Redesigning a minibinder against intraflagellar transport protein 122 homolog

Target sequence: MRAVLAWREVVREECVYDITFKPDGSQVVIAAGKRVLVYDTADGSVIQPLSGHSAIVYCVDYAKDGKQFASGSADKSVIIWTSKLQGILRYTHNDSIQSLAYNPVTQQLASCTCSDFGE

Starting binder, 94 residues: GSLSAFEKAIKKLARGFFRAVKKGDKEEALRYFVEAYKEIKRAVEEKKVKKKVAKAAIKALELFMRSFVKNFPDAVEILDEVVKLKEELEELLQ

A model of the two together, with the target as the first chain:
Amino acid sequence: MRAVLAWREVVREECVYDITFKPDGSQVVIAAGKRVLVYDTADGSVIQPLSGHSAIVYCVDYAKDGKQFASGSADKSVIIWTSKLQGILRYTHNDSIQSLAYNPVTQQLASCTCSDFGE
Amino acid sequence: GSLSAFEKAIKKLARGFFRAVKKGDKEEALRYFVEAYKEIKRAVEEKKVKKKVAKAAIKALELFMRSFVKNFPDAVEILDEVVKLKEELEELLQ
């Protein structure tokens, strides 16, 4: 109830395209407009918008070990974020990123242009 | 676990919702929206997810509701079922 900042007019880009959960249930990560929004379930209130993408964010996925998550965007980039919400890596591709999945064994990201199931 | 299955269900419903919005199909979008609330309610009632996770999912769905209203501003009356489901969930989570 205390967090009003997620609404503070990221609104024009607030269409939500994807959602993922930290494996321990402590975070919800949301692809919304050009932003990645994170809700900390222990805190109960804060959605922290993460900037870095210059176009719509279509996909998010949390690594199964809970240490990082990725976001993919129409700006042709993938950003890797730590569970402490620090953007640590950016990869640029030749086309819009439509989907992501972490390999549960190797923790490597699968390409977004493949419609592979990503298990 | 139970959270992984819940996540897969919610992701599928969220993606379906956005496809329906992109097509301009407000009835389909509403069906996905209603199903997402029902899934949260079921998961809470069956104790398959913690209340804090359910609250986070409800907040995410509020963003979907805003997206629905922006894309279908003349469809306020068809949201009545969603509002009732949201109220039921809030009672369960108090």
């Amino acid at each position: 109830m205390r967090a009003v900042l997620a609404w503070r007019e990221v609104v024009r880009e607030e269409c939500v395209y994807d959602i993922t959960f930290k494996p321990d249930g402590s975070q919800v990560v949301i692809a919304a407009g050009k932003r990645v929004l994170v809700y900390d379930t222990a805190d109960g209130s804060v959605i922290q918008p993460l900037s870095g993408h210059s176009a719509i964010v279509y996909c998010v996925d949390y690594a199964k070990d809970g240490k990082q998550f990725a976001s993919g965007s129409a700006d042709k980039s993938v950003i890797i974020w730590t569970s402490k919400l620090q953007g640590i890596l950016r990869y640029t591709h030749n086309d819009s990123i439509q989907s992501l999945a972490y390999n549960p064994v190797t923790q490597q990201l699968a390409s977004c242009t493949c419609s592979d199931f990503g298990e | 676990g139970s959270l992984s299955a819940f996540e897969k269900a919610i992701k599928k419903l969220a993606r379906g919702f956005f496809r329906a919005v992109k097509k301009g199909d407000k009835e389909e979008a509403l069906r996905y929206f209603v199903e997402a609330y029902k899934e949260i309610k079921r998961a809470v009632e069956e104790k398959k997810v913690k209340k804090k996770v359910a609250k986070a999912a409800i907040k995410a769905l509020e963003l979907f509701m805003r997206s629905f209203v922006k894309n279908f501003p003349d469809a306020v009356e068809i949201l009545d079922e969603v509002v009732k489901l949201k109220e039921e969930l809030e009672e369960l989570l108090q």

The site combined a hydrophobic patch, including target Val16, Ile19, Phe21 and Ile30, with the acidic Asp18 and Asp61. The binder met it with helices 1 and 3. All structures and binding effects described here came from computational prediction, not from experiments. Each variant was compared with the parent, the best design up to that point, and every swap was in the binder.

1. N71H with V82A ranked better and became the parent. On helix 3, Asn71 had only grazed target Cys15, whereas the larger histidine ring rested against it. Position 82, on helix 4, stayed off the interface, so the histidine was the likelier contributor.

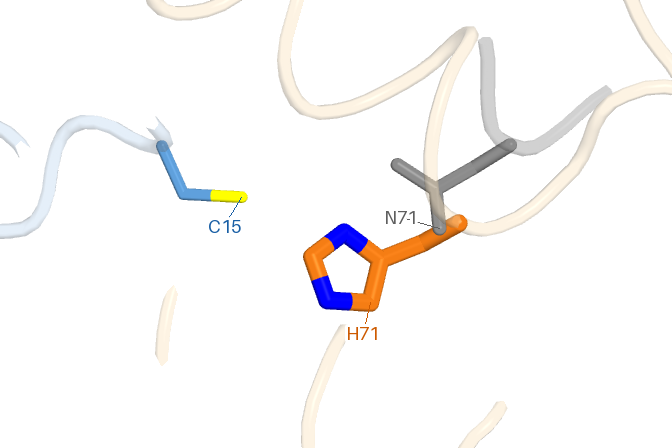
N71H beside target Cys15, with the old side chain gray, the new one orange and target residues blue, as in every close-up. The close-ups each come from a single predicted structure, whose polar contacts are dashed; the text counts only contacts that most of the models share.

2. K22F with E35K underperformed in silico and was dropped. Neither binder Lys22, on helix 1, nor Glu35, on helix 2, had touched the target consistently. The variant could not be placed reliably, so contacts offered no explanation.

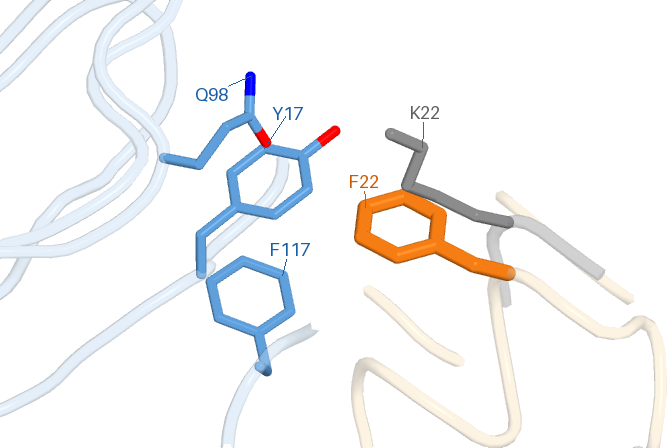
K22F with target Tyr17, Gln98 and Phe117.

3. I10V, K22F and S67T together ranked worse. Binder Ile10 had leaned on target Ile19, and Ser67 had brushed target Cys15 and Val16. The binding mode again became uncertain. Suspicion fell on K22F, shared with the previous variant, though it had not been tried alone.

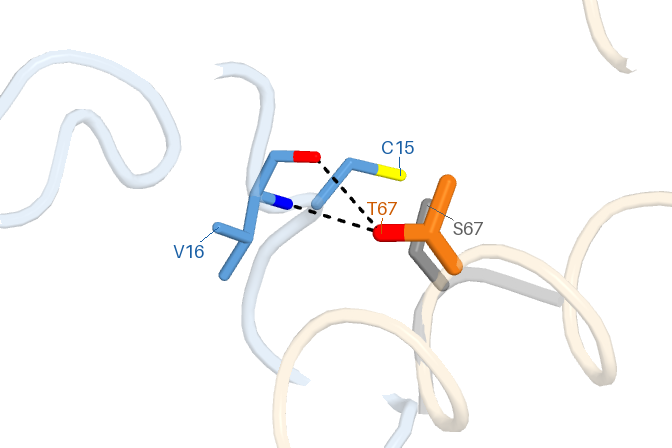
S67T with target Cys15 and Val16.

4. E7Y with A56D was predicted to destabilize the complex severely. Binder Glu7 had hydrogen-bonded to target Thr20 and the Phe21 backbone, and paired with target Lys64. Binder Ala56 had sat against target Thr41. No dependable arrangement emerged; a charge in that close-fitting spot may have been costly.

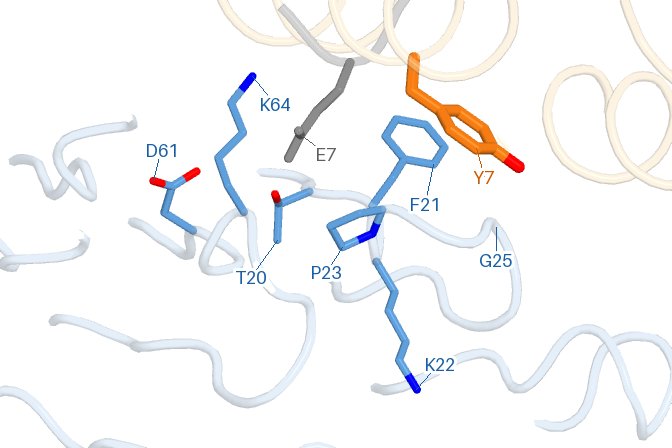
E7Y among target Thr20, Phe21, Pro23, Asp61 and Lys64.

5. E7M, E27R and A60V outperformed the parent in silico and were carried forward. Binder Met7 gave up the glutamate's polar bonds but lay against target Phe21 and Pro23, and removed a like charge near target Asp61. The binder shifted, its Val60 lightly touching target Trp7, Ile19 and Val28, while its Arg27 stayed clear. Nonpolar contact at position 7 plausibly contributed, though no swap was isolated.

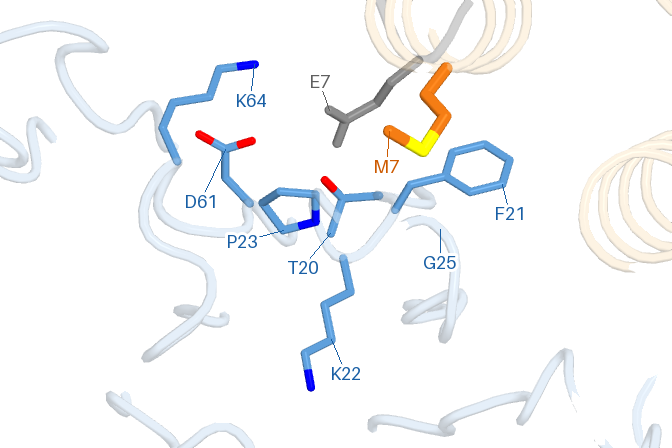
E7M among target Phe21, Pro23, Asp61 and Lys64.

6. K52R with S67T left the ranking essentially unchanged, and the parent stayed. Binder Arg52 kept the lysine's contact with target Thr41 and added hydrogen bonds to that residue and the target Gly25 backbone. Binder Thr67 merely skimmed target Val16. Extra hydrogen bonds did not guarantee a gain.

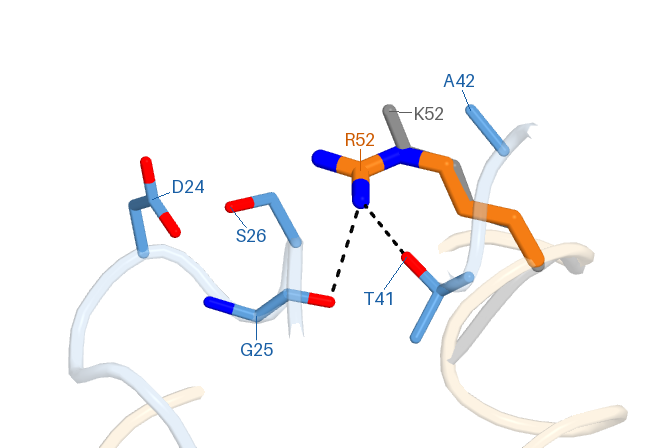
K52R with target Gly25, Ser26 and Thr41.

7. With K52Q and V60K, predicted binding was far weaker. Binder Lys52 had rested on target Thr41, and binder Val60 had faced target Trp7, Ile19 and Val28. The new placement was unreliable, but burying a lysine among such nonpolar groups was a likely penalty.

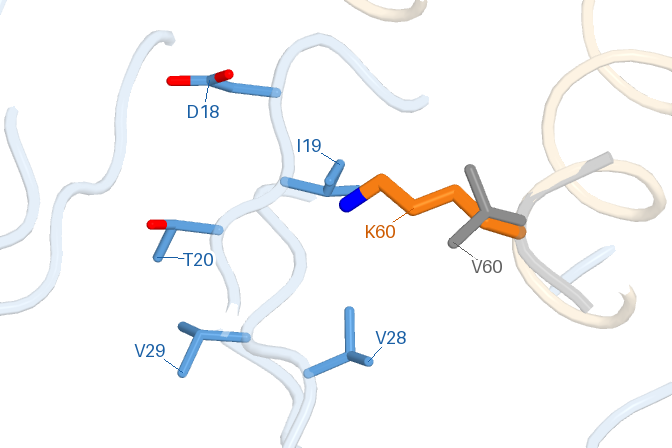
V60K laid onto the parent's pose, near target Ile19 and Val28.

8. A56K with K59R ranked much worse. Binder Ala56 had fitted against target Tyr39 and Thr41, and binder Lys59 had lain along target Trp7 and Tyr39. No trustworthy complex was predicted. Arginine preserved the charge at 59, so crowding at 56 seemed the more probable cause.

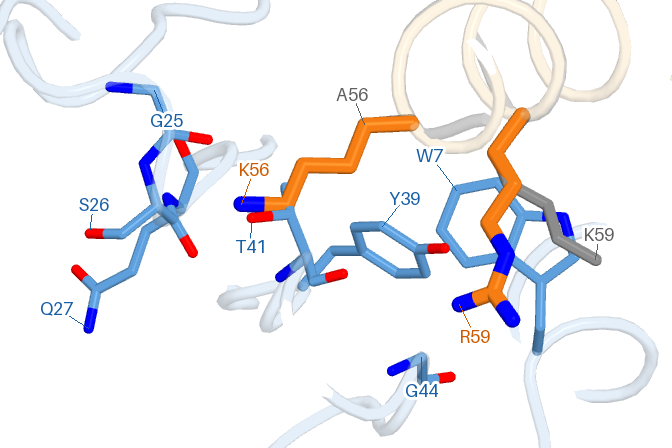
A56K and K59R laid onto the parent's pose, near target Trp7, Tyr39 and Thr41.

9. F18V, K52N and A56Y were expected to hurt badly. The swaps shrank binder Phe18, which had covered target Val16 and Tyr17, shortened the side chain reaching target Thr41, and put a bulky ring where alanine had met target Tyr39. With the docking left uncertain, any of them could have been responsible.

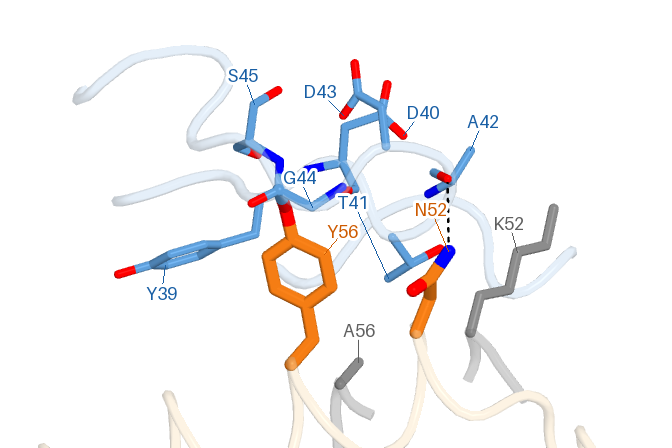
A56Y and K52N near target Tyr39, Thr41 and Ala42.

10. K50P with K52R was predicted to stabilize the complex, giving a new parent. Binder Arg52 again hydrogen-bonded to target Thr41 and the Gly25 backbone, and binder Met7 now reached that glycine too. Binder Pro50 made no lasting contact but may have stiffened the loop before helix 3. Since K52R had brought no gain in variant 6, its partner swap appeared to matter.

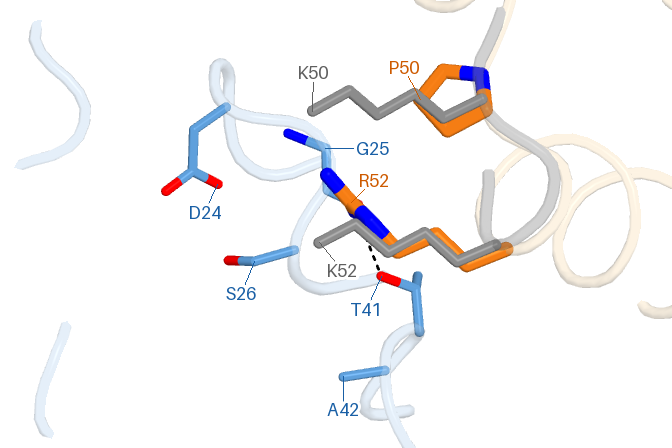
K52R and K50P near target Gly25 and Thr41.

11. F18L with L63E underperformed heavily in silico. Binder Leu63 had nestled against target Trp7, Val16 and Ile30; glutamate made only glancing contacts, probably because a charge suited this greasy patch poorly. Binder Leu18 lost the phenylalanine's contact with target Asp18. The binder also moved, and its Lys11 lost hydrogen bonds to the backbone of target Ile19 and Val60.

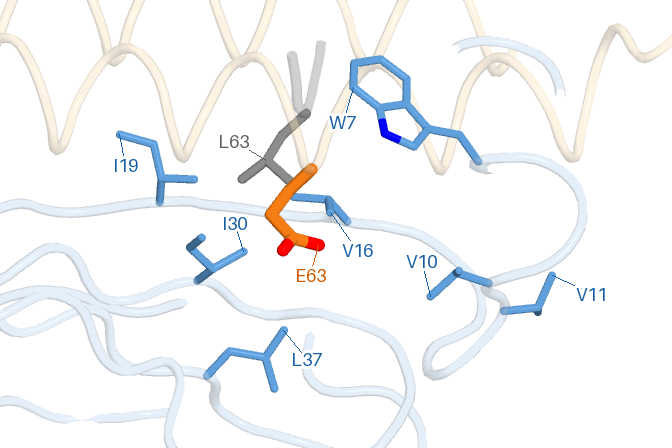
L63E among target Trp7, Val16, Ile30 and Leu37.

12. F18H with L63N also ranked far worse. Binder His18 retained target Tyr17 but let go of Val16 and Asp18. Binder Asn63 reached target Trp7, Val11 and Val16 but no longer Ile30. Both swaps put polar groups where hydrophobic ones had been, which probably weakened the packing.

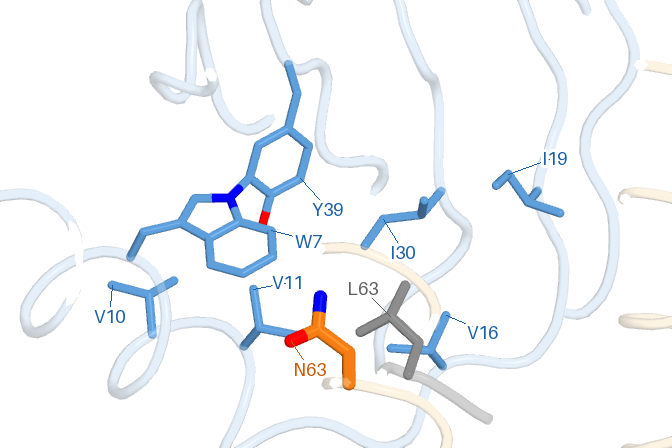
L63N among target Trp7, Val11, Val16 and Ile30.

13. Predicted binding fell sharply with A14I and R52K. Binder Ile14 touched target Ile19, as alanine had, while Lys52 forfeited the hydrogen bonds to target Gly25 and Thr41. Binder Arg15 and Phe18 stopped pressing against target Asp18, perhaps because the bulkier isoleucine propped helix 1 away. The two effects could not be separated.

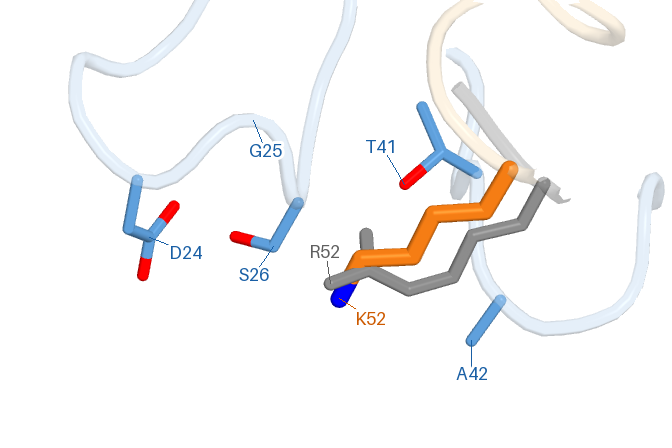
R52K with target Gly25 and Thr41.

14. I10V with S67T was expected to help, and both swaps were kept. Binder Val10 preserved the isoleucine's contact with target Phe21. Binder Thr67, where serine had only brushed target Val16, hydrogen-bonded to that residue's backbone and touched target Tyr17. Binder His71 gained a hydrogen bond to the same tyrosine, and binder Lys22 settled against it and target Tyr58. These swaps had lost alongside K22F in variant 3, although on an earlier parent.

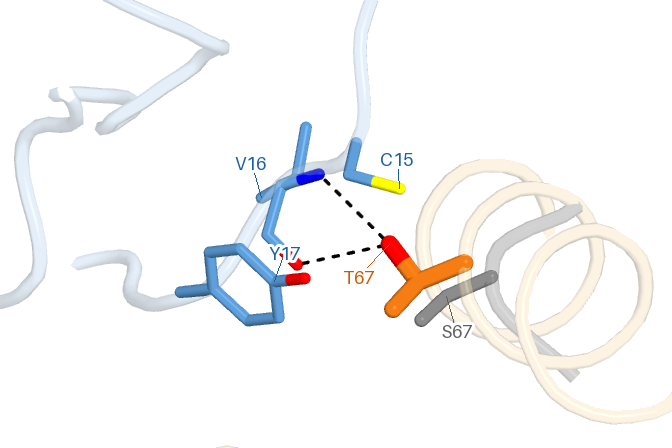
S67T with target Cys15, Val16 and Tyr17.

15. F18L with K22F was predicted to destabilize the complex greatly. Binder Phe22 kept target Tyr17 but lost Tyr58, and binder Leu18 again missed target Asp18. Binder Lys11 lost both its salt bridge to that aspartate and its bonds to the target backbone, suggesting that the swaps had unsettled the polar anchoring of helix 1.

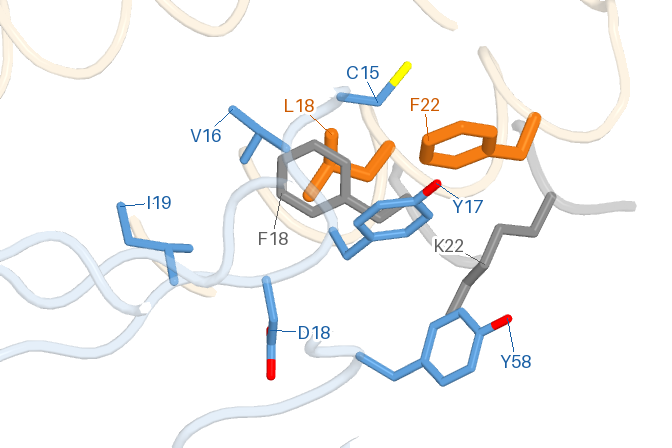
F18L and K22F near target Val16, Tyr17, Asp18 and Tyr58.

16. F18Y with E62L ranked much worse. Binder Tyr18 held target Tyr17 and reached Tyr58, but left Val16 and Asp18. On helix 3, Leu62 still touched target Trp7 but lost the glutamate's hydrogen bond to it and its contact with target Val11. Either the added hydroxyl or the missing carboxylate might have accounted for the drop.

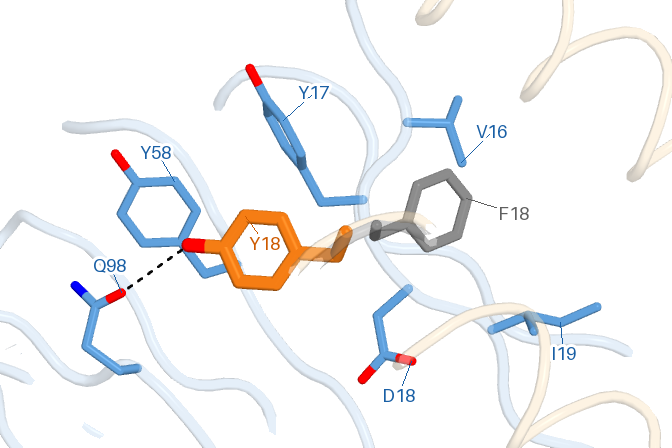
F18Y near target Val16, Tyr17, Asp18 and Tyr58.

The best design was variant 14, which ranked far above the start and had a confidently predicted interface. It carried E7M, I10V, E27R, K50P, K52R, A60V, S67T, N71H and V82A.

Final sequence: GSLSAFMKAVKKLARGFFRAVKKGDKREALRYFVEAYKEIKRAVEEKKVPKRVAKAAIKVLELFMRTFVKHFPDAVEILDEAVKLKEELEELLQ

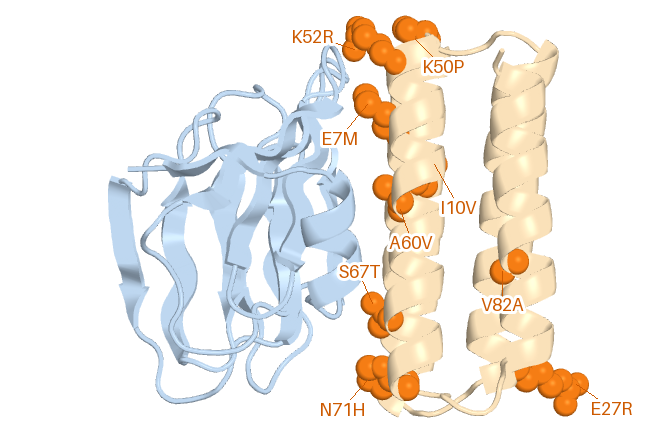
The final complex, with the target pale blue, the binder pale orange and side chains that differ from the start as orange spheres.

Because swaps always came in groups, the lessons for single positions remained inferences. On binder helix 1, the predictions favored nonpolar Met7 and Val10 against target Phe21, a small Ala14 over target Ile19, and Phe18 across target Val16, Tyr17 and Asp18. Positive charges suited the acidic part of the site: binder Lys11 paired with target Asp18 and Asp61, and binder Arg15 with Asp18.

On binder helix 3, they favored a small Ala56 against target Tyr39, with hydrophobic Val60 and Leu63 on the patch around target Ile19 and Ile30. Hydrogen bonds surrounded that core, from binder Arg52 to target Gly25 and Thr41, binder Glu62 to target Trp7, binder Thr67 to the target Val16 backbone, and binder His71 to target Tyr17.

The changes to avoid, judging by the predictions, were bulk or charge at binder position 56, lysine at 60, polar side chains at 63, phenylalanine at 22, and any of the tested replacements for Phe18.